# Fitting a minibinder to a SprT-like domain-containing protein

How does a small protein grip a surface where greasy and charged groups lie side by side? This site on a SprT-like domain-containing protein from Endozoicomonadaceae centres on a helix that displays isoleucine, alanine and leucine among glutamates and glutamines. A binder has to cover the hydrocarbon while leaving the polar groups with water or new partners.

Target: MSSDLHQIQQRVIELYALAEQLLQRSFRKPYLRLDLKGETAGQAWIEKRQLRFNPVLLKENREHFLKQTVAHEVAHLLAYDIHGSRIRAHGREWQSIMTDVFQLPADRCHSYDTHRSGRRQWLYQCRCEGKTIALGTTRHNRYHKGTVYLCTTCKAPLKYYGRVQADSEET

Starting 79-residue minibinder: MAKLTASDKRMARRIMRRVRRENGLPPDFDEEDFQVLLRLLRHLKENRPNPSREEMERLLRLVARLLAESEKQQAAQER

Modelled complex:
């Protein structure tokens, strides 16, 4: 098993342990795949008992992905197991699992890549105040290999900023 | 943040080995899997100031069983 898939499996076991401990019942564990491409971080397939994750987004955002994204998808499976199929995907049932079972935020961190949808996955800063610039994966990889990108406005080199942090305010 | 004592870690290792034996697995275990046990034990202590030894052991047995079941399932798929 790959190191990445093993880390996800460990996190999934951790989350199921929290749920089984709190709710005093067992739940079926899903099969895991690291085969998503593009911009989607994860998918929960209820009938197949399967979670699919994006290995690129995992490698680039490991801590948040393991903490929040994996939990987001597990919560879908648990919500359906507890409440049945006639619930909204991100409704009260899913939210209560995130907050009450996992002790994680449900609203602000439930969708890993919604702030970076489309082809913009990586934020960079220049000298312009309050400005961040998104680069796609290709340019991001080239940056880490030594390519210098310049801001079209201020002409300063772009510096990798990462994700927008909840407590990081740039103004 | 709750700190784990040496006694806590010895208890966790003993339970991990016992549950693995009960599941037909070698007593040796992945250190990363052991860290899952320790993280959940730490989580319990953070949410309950003085958990009983019985509460701690029950949690550790649950986690160790889930890890063992996952390991057996993975081995069956690789055949």
């Amino acid at each position: 098993m790959s190191s990445d898939l093993h880390q996800i499996q460990q996190r999934v076991i951790e989350l199921y342990a929290l749920a089984e401990q709190l709710l005093q019942r067992s739940f079926r564990k899903p099969y895991l795949r690291l085969d998503l491409k593009g911009e989607t971080a994860g998918q929960a397939w209820i009938e197949k008992r399967q979670l699919r994750f994006n290995p690129v987004l995992l490698k680039e955002n490991r801590e948040h992905f393991l903490k929040q994204t994996v939990a987001h998808e597990v919560a879908h499976l648990l919500a359906y197991d507890i409440h049945g199929s006639r619930i909204r995907a991100h409704g009260r049932e899913w939210q209560s699992i995130m907050t009450d079972v996992f002790q994680l935020p449900a609203d602000r961190c439930h969708s890993y890549d919604t702030h970076r949808s489309g082809r913009r996955q990586w934020l960079y800063q220049c000298r312009c105040e309050g400005k961040t610039i998104a680069l796609g994966t290709t340019r991001h990889n080239r940056y880490h290999k030594g390519t210098v990108y310049l801001c079209t406005t201020c002409k300063a080199p772009l510096k990798y900023y990462g994700r927008v942090q909840a407590d990081s305010e740039e103004t | 943040m709750a700190k784990l004592t040496a006694s806590d870690k010895r208890m966790a290792r003993r339970i991990m080995r016992r549950v693995r034996r009960e599941n037909g697995l070698p007593p040796d275990f992945d250190e990363e899997d052991f860290q899952v046990l320790l993280r959940l034990l730490r989580h319990l202590k953070e949410n309950r100031p003085n958990p009983s030894r019985e509460e701690m052991e029950r949690l550790l047995r649950l986690v160790a069983r889930l890890l063992a079941e996952s390991e057996k399932q993975q081995a069956a798929q690789e055949r």

The binder meets the site mainly with its second and third helices. All structures and outcomes here are computed predictions, plausible but untested by experiment.

## D30->S, R39->N and L40->H

Do these changes sacrifice binding strength? Yes, a great deal of predicted strength is sacrificed.

In the starting binder, loop residue D30 hydrogen-bonds to target H6. On helix 2, R39 forms a salt bridge with target E14, and L40 rests against target E14 and L18. The variant has no reliable placement on the target. Losing both a charge pair and a hydrophobic contact could explain this, though their effects cannot be separated.

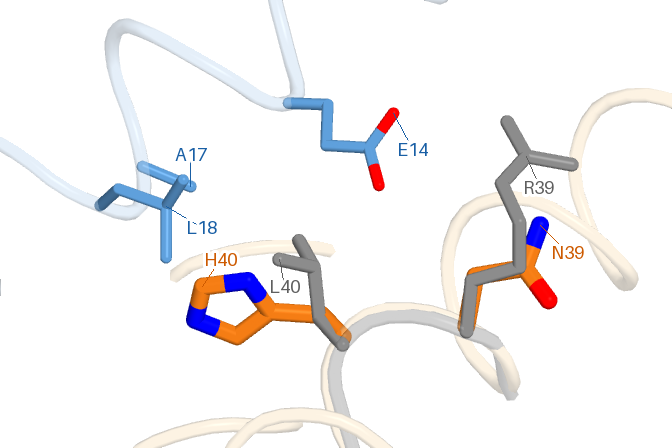
L40->H and R39->N laid onto the earlier pose, with old side chains gray, new ones orange, and target E14, A17 and L18 blue. Here and below, any dashes link polar atoms that lie close in one sampled model; only those that persist from model to model count as bonds in the text.

## E32->T, L40->D and Q77->E

I'm curious: do these changes leave the target bound more firmly than the running best does? No, far less firmly, as modelled.

Binder E32 originally grazes target Q10, and Q77 on helix 3 lies against target Y31. No convincing complex emerges afterward. Aspartate at binder position 40 is a likely culprit, since it would put negative charge beside target E14.

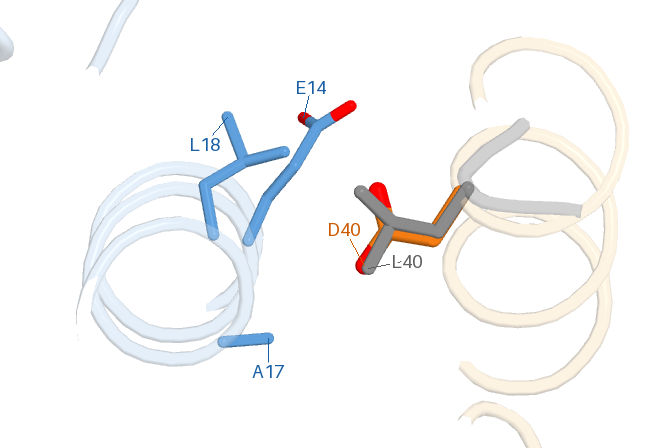
L40->D laid onto the earlier pose, beside target E14, A17 and L18.

## D30->P, L40->V and S70->Y

In which direction do these changes push predicted binding? Downward.

Binder P30 gives up the hydrogen bond to target H6, and the shorter V40 reaches target E14 but not L18. On helix 3, Y70 leans on target Q9 and I13, without serine's hydrogen bond to Q9. Binder L66 gains contact with target K29, but the losses apparently weigh more.

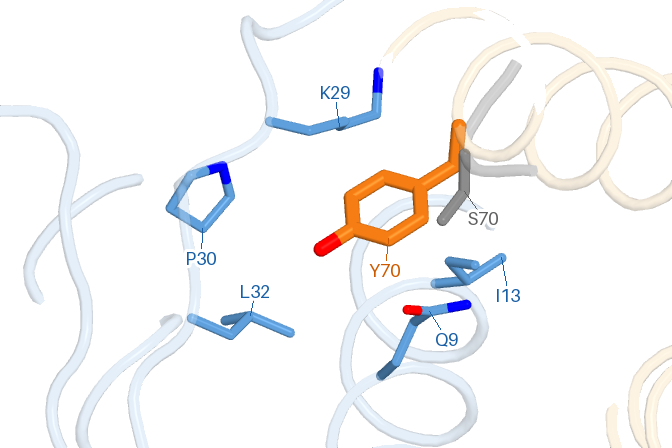
S70->Y near target Q9, I13, K29, P30 and L32.

## R18->E, L40->A and L62->K

Up, down or flat: how does this variant affect modelled binding? Far down.

Binder position 18, on helix 1, makes no lasting target contact either way. On helix 3, K62 trades leucine's contact with target Q21 for one with A17 and forms a salt bridge with target E20. However, binder A40 hardly reaches target E14 and L18, and binder D30 loses its bond to target H6. The new charge pair seems unable to repay the lost packing.

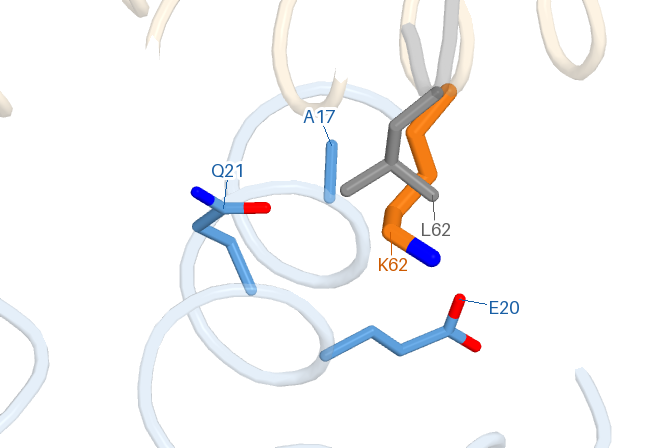
L62->K beside target A17, E20 and Q21.

## D33->Y, L40->N and Q77->A

Is it true, as my colleague thinks, that this variant binds more poorly than the running best? Yes, it is predicted to bind far more poorly.

The changes remove binder D33, which hydrogen-bonds from helix 2 to target H6 and Q10, along with L40 and Q77, which lie against target L18 and Y31 respectively. The resulting complex is too uncertain to show which loss matters most.

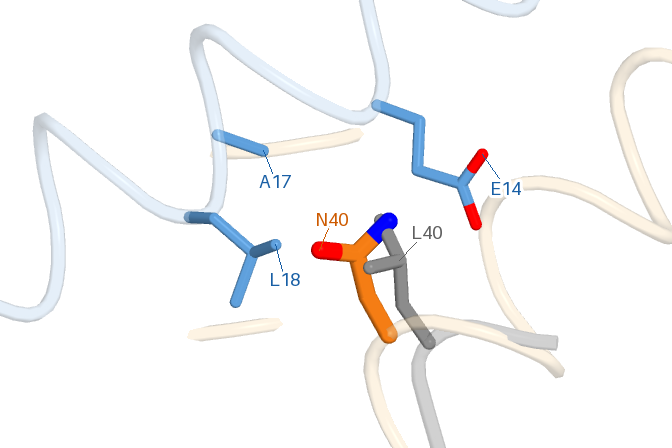
L40->N beside target E14, A17 and L18.

## R39->Y, L40->I and Q74->F

Is complex formation favoured or disfavoured by these changes? Strongly disfavoured, in the prediction.

Tyrosine cannot reproduce binder R39's salt bridge to target E14, and isoleucine branches differently from binder L40. Phenylalanine replaces binder Q74, which touches target M1 from helix 3. The variant finds no dependable binding position, suggesting that hydrophobicity alone is insufficient.

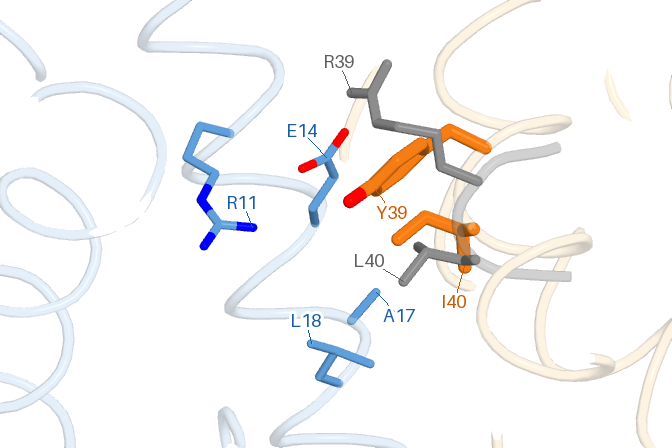
L40->I and R39->Y near target R11, E14, A17 and L18.

## D33->L

Does D33->L sacrifice binding strength? Yes, expected strength drops sharply.

Leucine is close to aspartate in size, but its side chain cannot hydrogen-bond to target H6 and Q10. This change alone leaves the binder without a credible docking arrangement, which points to D33 as a polar anchor.

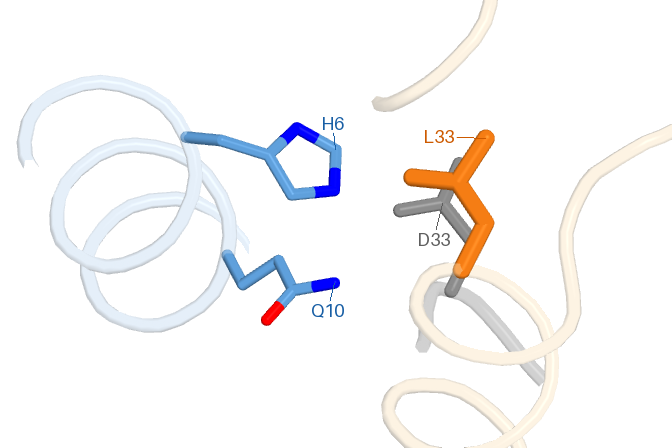
D33->L beside target H6 and Q10.

## V36->A

I would appreciate your insight: does V36->A leave the target held more firmly than the running best does? No, the computed hold is much weaker.

Binder V36, on helix 2, nestles against target Q10 and E14, whose polar tips sit on hydrocarbon stems. With alanine, the binder's placement becomes uncertain, probably because a lone methyl group cannot cover those stems.

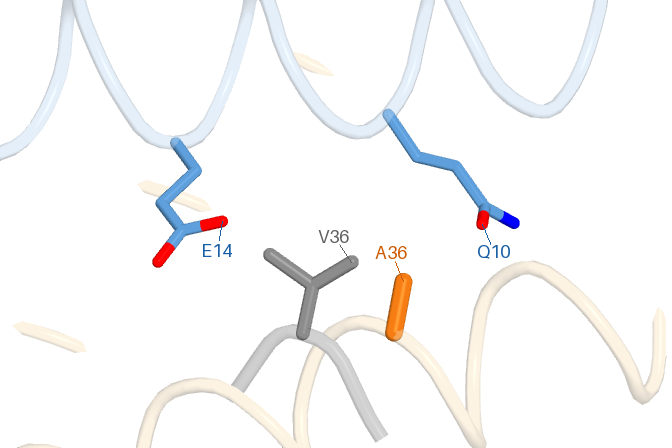
V36->A beside target Q10 and E14.

## E32->P, L40->V and L66->F

In which direction do these changes push binding? Steeply downward, by prediction.

On helix 3, binder F66 keeps leucine's contacts with target I13, A17 and E20 and adds Y16 and K29, while binder N47 meets target Q103. But binder V40 again misses target L18, and binder D30 and L62 let go of target H6 and E20 respectively. Binder P32 still only brushes target Q10, and proline may disturb its helix. Wider contact in one place need not improve the whole.

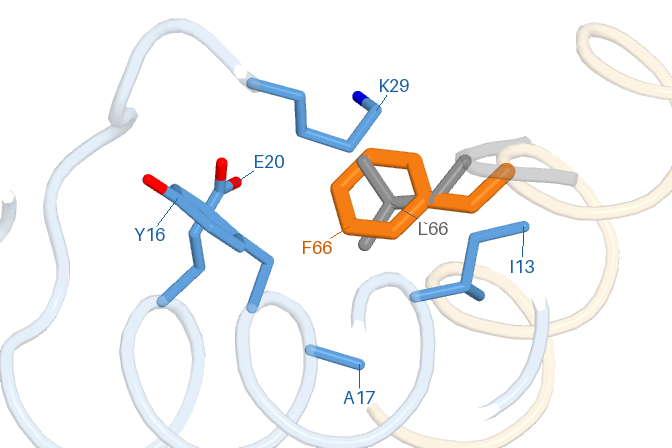
L66->F among target I13, Y16, A17, E20 and K29.

## L62->I

Answer with up, down or flat: what does L62->I do to predicted binding? Up, and this variant replaces the starting design as the running best.

Binder I62 keeps contact with target E20 and Q21 and adds A17. Nearby, binder R58 and E55 gain hydrogen bonds to target Q21, the latter through backbone, and binder R65 pairs with target E20. The branched side chain seems to seat helix 3 better, even though binder D30's bond to target H6 disappears.

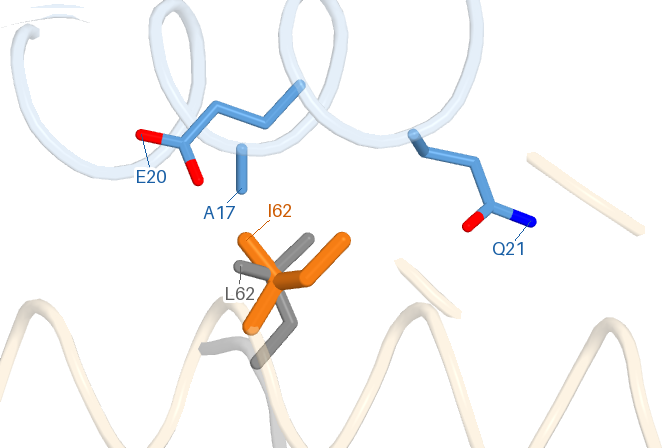
L62->I beside target A17, E20 and Q21.

## E55->T

My colleague thinks the E55->T variant binds more poorly than the running best; do you agree? Yes, its modelled binding is far poorer.

The backbone hydrogen bond between binder E55 and target Q21 fades to a glancing touch, and farther along helix 3, binder E69 loses a salt bridge to target K29. Threonine suits helices less well than glutamate does, so it may shift this one.

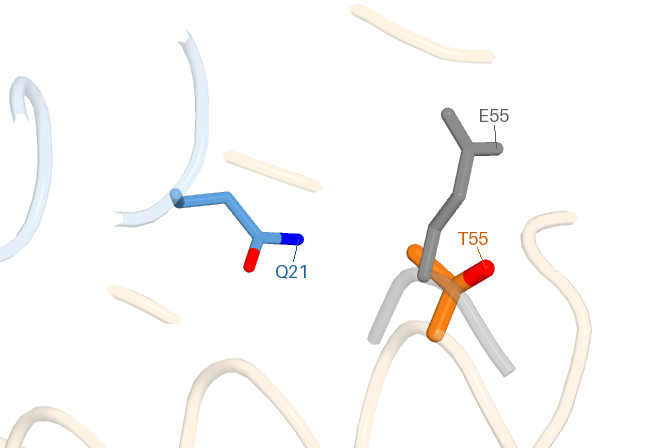
E55->T beside target Q21.

## S70->Y and Q73->E

Is complex formation favoured or disfavoured by this pair? Favoured, as computed, and both changes join the running best.

Binder S70 offers a hydrogen bond to target Q9. Y70 instead spreads across target Q9, I13, K29 and L32 and hydrogen-bonds to the backbone of target P30. Binder E73, replacing an unengaged glutamine, takes over the salt bridge to target K29 from binder E69, which now simply rests there. Binder D33 gains a bond to target H6, while binder V36 and L66 lose some packing.

Neither change is tested alone. Still, Y70 also appears in an earlier losing variant, so its value may depend on its companions.

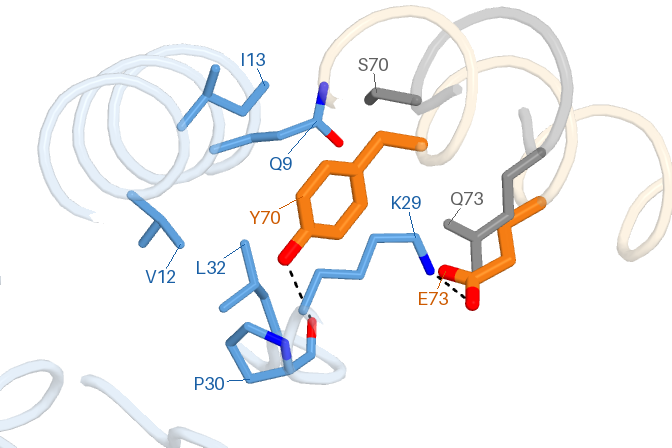
S70->Y and Q73->E near target Q9, I13, K29, P30 and L32.

## E32->V

Does E32->V sacrifice binding strength? No, predicted strength is roughly preserved, and the running best stays as it is.

Binder E32 now has a backbone hydrogen bond with target Q10, whereas valine only skims target H6 and Q10. Neither that bond nor the negative charge appears essential.

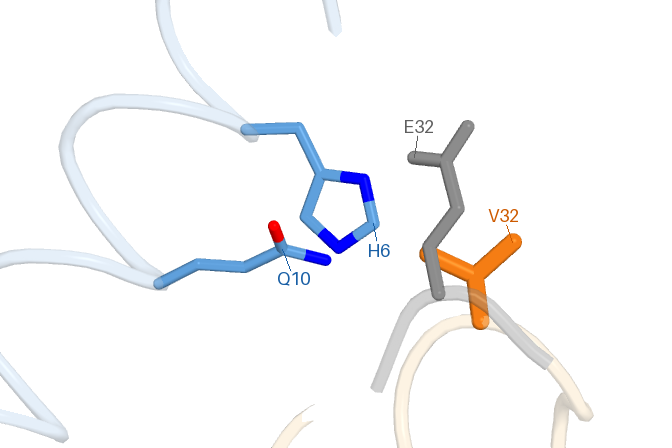
E32->V beside target H6 and Q10.

## E32->S, F34->Y and Q77->A

I'm curious whether these changes leave the target bound more firmly than the running best does. Do they? Yes, more firmly in the prediction, and all three are carried forward.

Binder S32 keeps the backbone hydrogen bond with target Q10 and adds further hydrogen bonding to it, as a small hydroxyl side chain can. Binder positions 34 and 77 have no persistent target contact before or after. Serine is therefore the most visible explanation, though no variant isolates it.

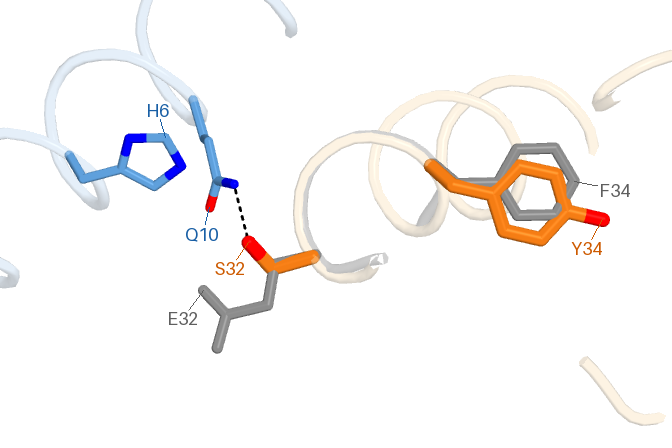
E32->S and F34->Y with target H6 and Q10.

## D33->E, E55->Q and L66->Y

Which way do these changes push expected binding? Downward.

Binder Q55 retains the backbone bond with target Q21, which binder R58 also engages. Binder Y66 adds contact with target K29 and hydrogen bonds to target E20 and the F27 backbone. Yet binder E33 loses aspartate's bonds to target H6 and Q10, and binder S32 loses its backbone bond. Glutamate may simply be too long here, although the other changes could contribute.

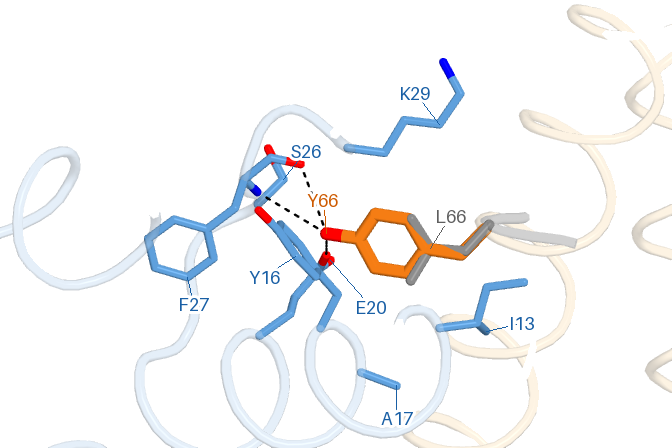
L66->Y among target I13, Y16, A17, E20, F27 and K29.

## V36->A in the updated binder

Up, down or flat: how does V36->A affect modelled binding now? Down, so valine stays.

Alanine scarcely meets target Q10 and no longer reaches E14. Binder S32 also loses its bonds to target Q10, and binder D33 its bond to target H6, suggesting that valine steadies its polar neighbours. The penalty is smaller than in the starting design, perhaps because other contacts now compensate.

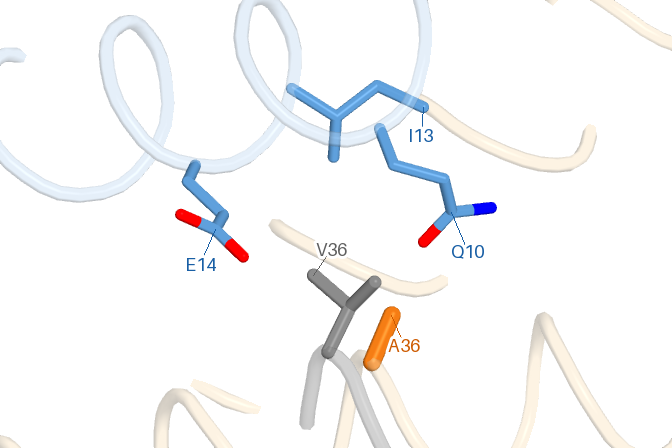
V36->A near target Q10, I13 and E14.

## The resulting design

The overall best carries E32->S, F34->Y, L62->I, S70->Y, Q73->E and Q77->A. It is predicted to bind far better than the starting design, with a confidently modelled interface.

Its sequence: MAKLTASDKRMARRIMRRVRRENGLPPDFDESDYQVLLRLLRHLKENRPNPSREEMERLLRIVARLLAEYEKEQAAAER

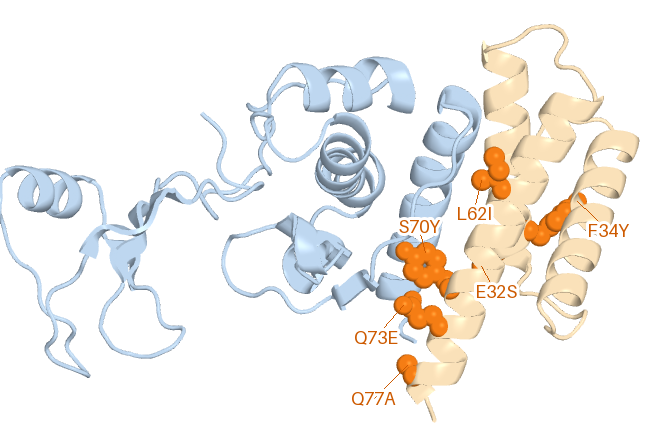
The whole final complex, with the target pale blue, the binder pale orange and the side chains that differ from the start as orange spheres.

## What this target wants

On binder helix 2, the predictions favour aspartate at 33 for target H6 and Q10, valine at 36 against target Q10 and E14, and leucine at 40 spanning target E14 and L18. Binder R39 supplies a countercharge to target E14, and binder H43 helps cover target L18. Binder position 32 is more tolerant, with serine offering extra hydrogen bonding.

On binder helix 3, they favour hydrophobic side chains at 59, 62, 66 and 67 over the target's strip from I13 to Q21, with isoleucine preferred to leucine at 62. Binder R65 complements target E20, and the binder's Y70 and E73 together engage the target loop around K29 and P30.

The predictions argue against shrinking binder V36, making D33 hydrophobic or placing threonine at 55. Every variant that replaces binder L40, lengthens D33 or makes position 66 aromatic also fares worse, though always alongside other changes. Overall, they favour adding contacts while keeping the hydrophobic centre and its polar anchors intact.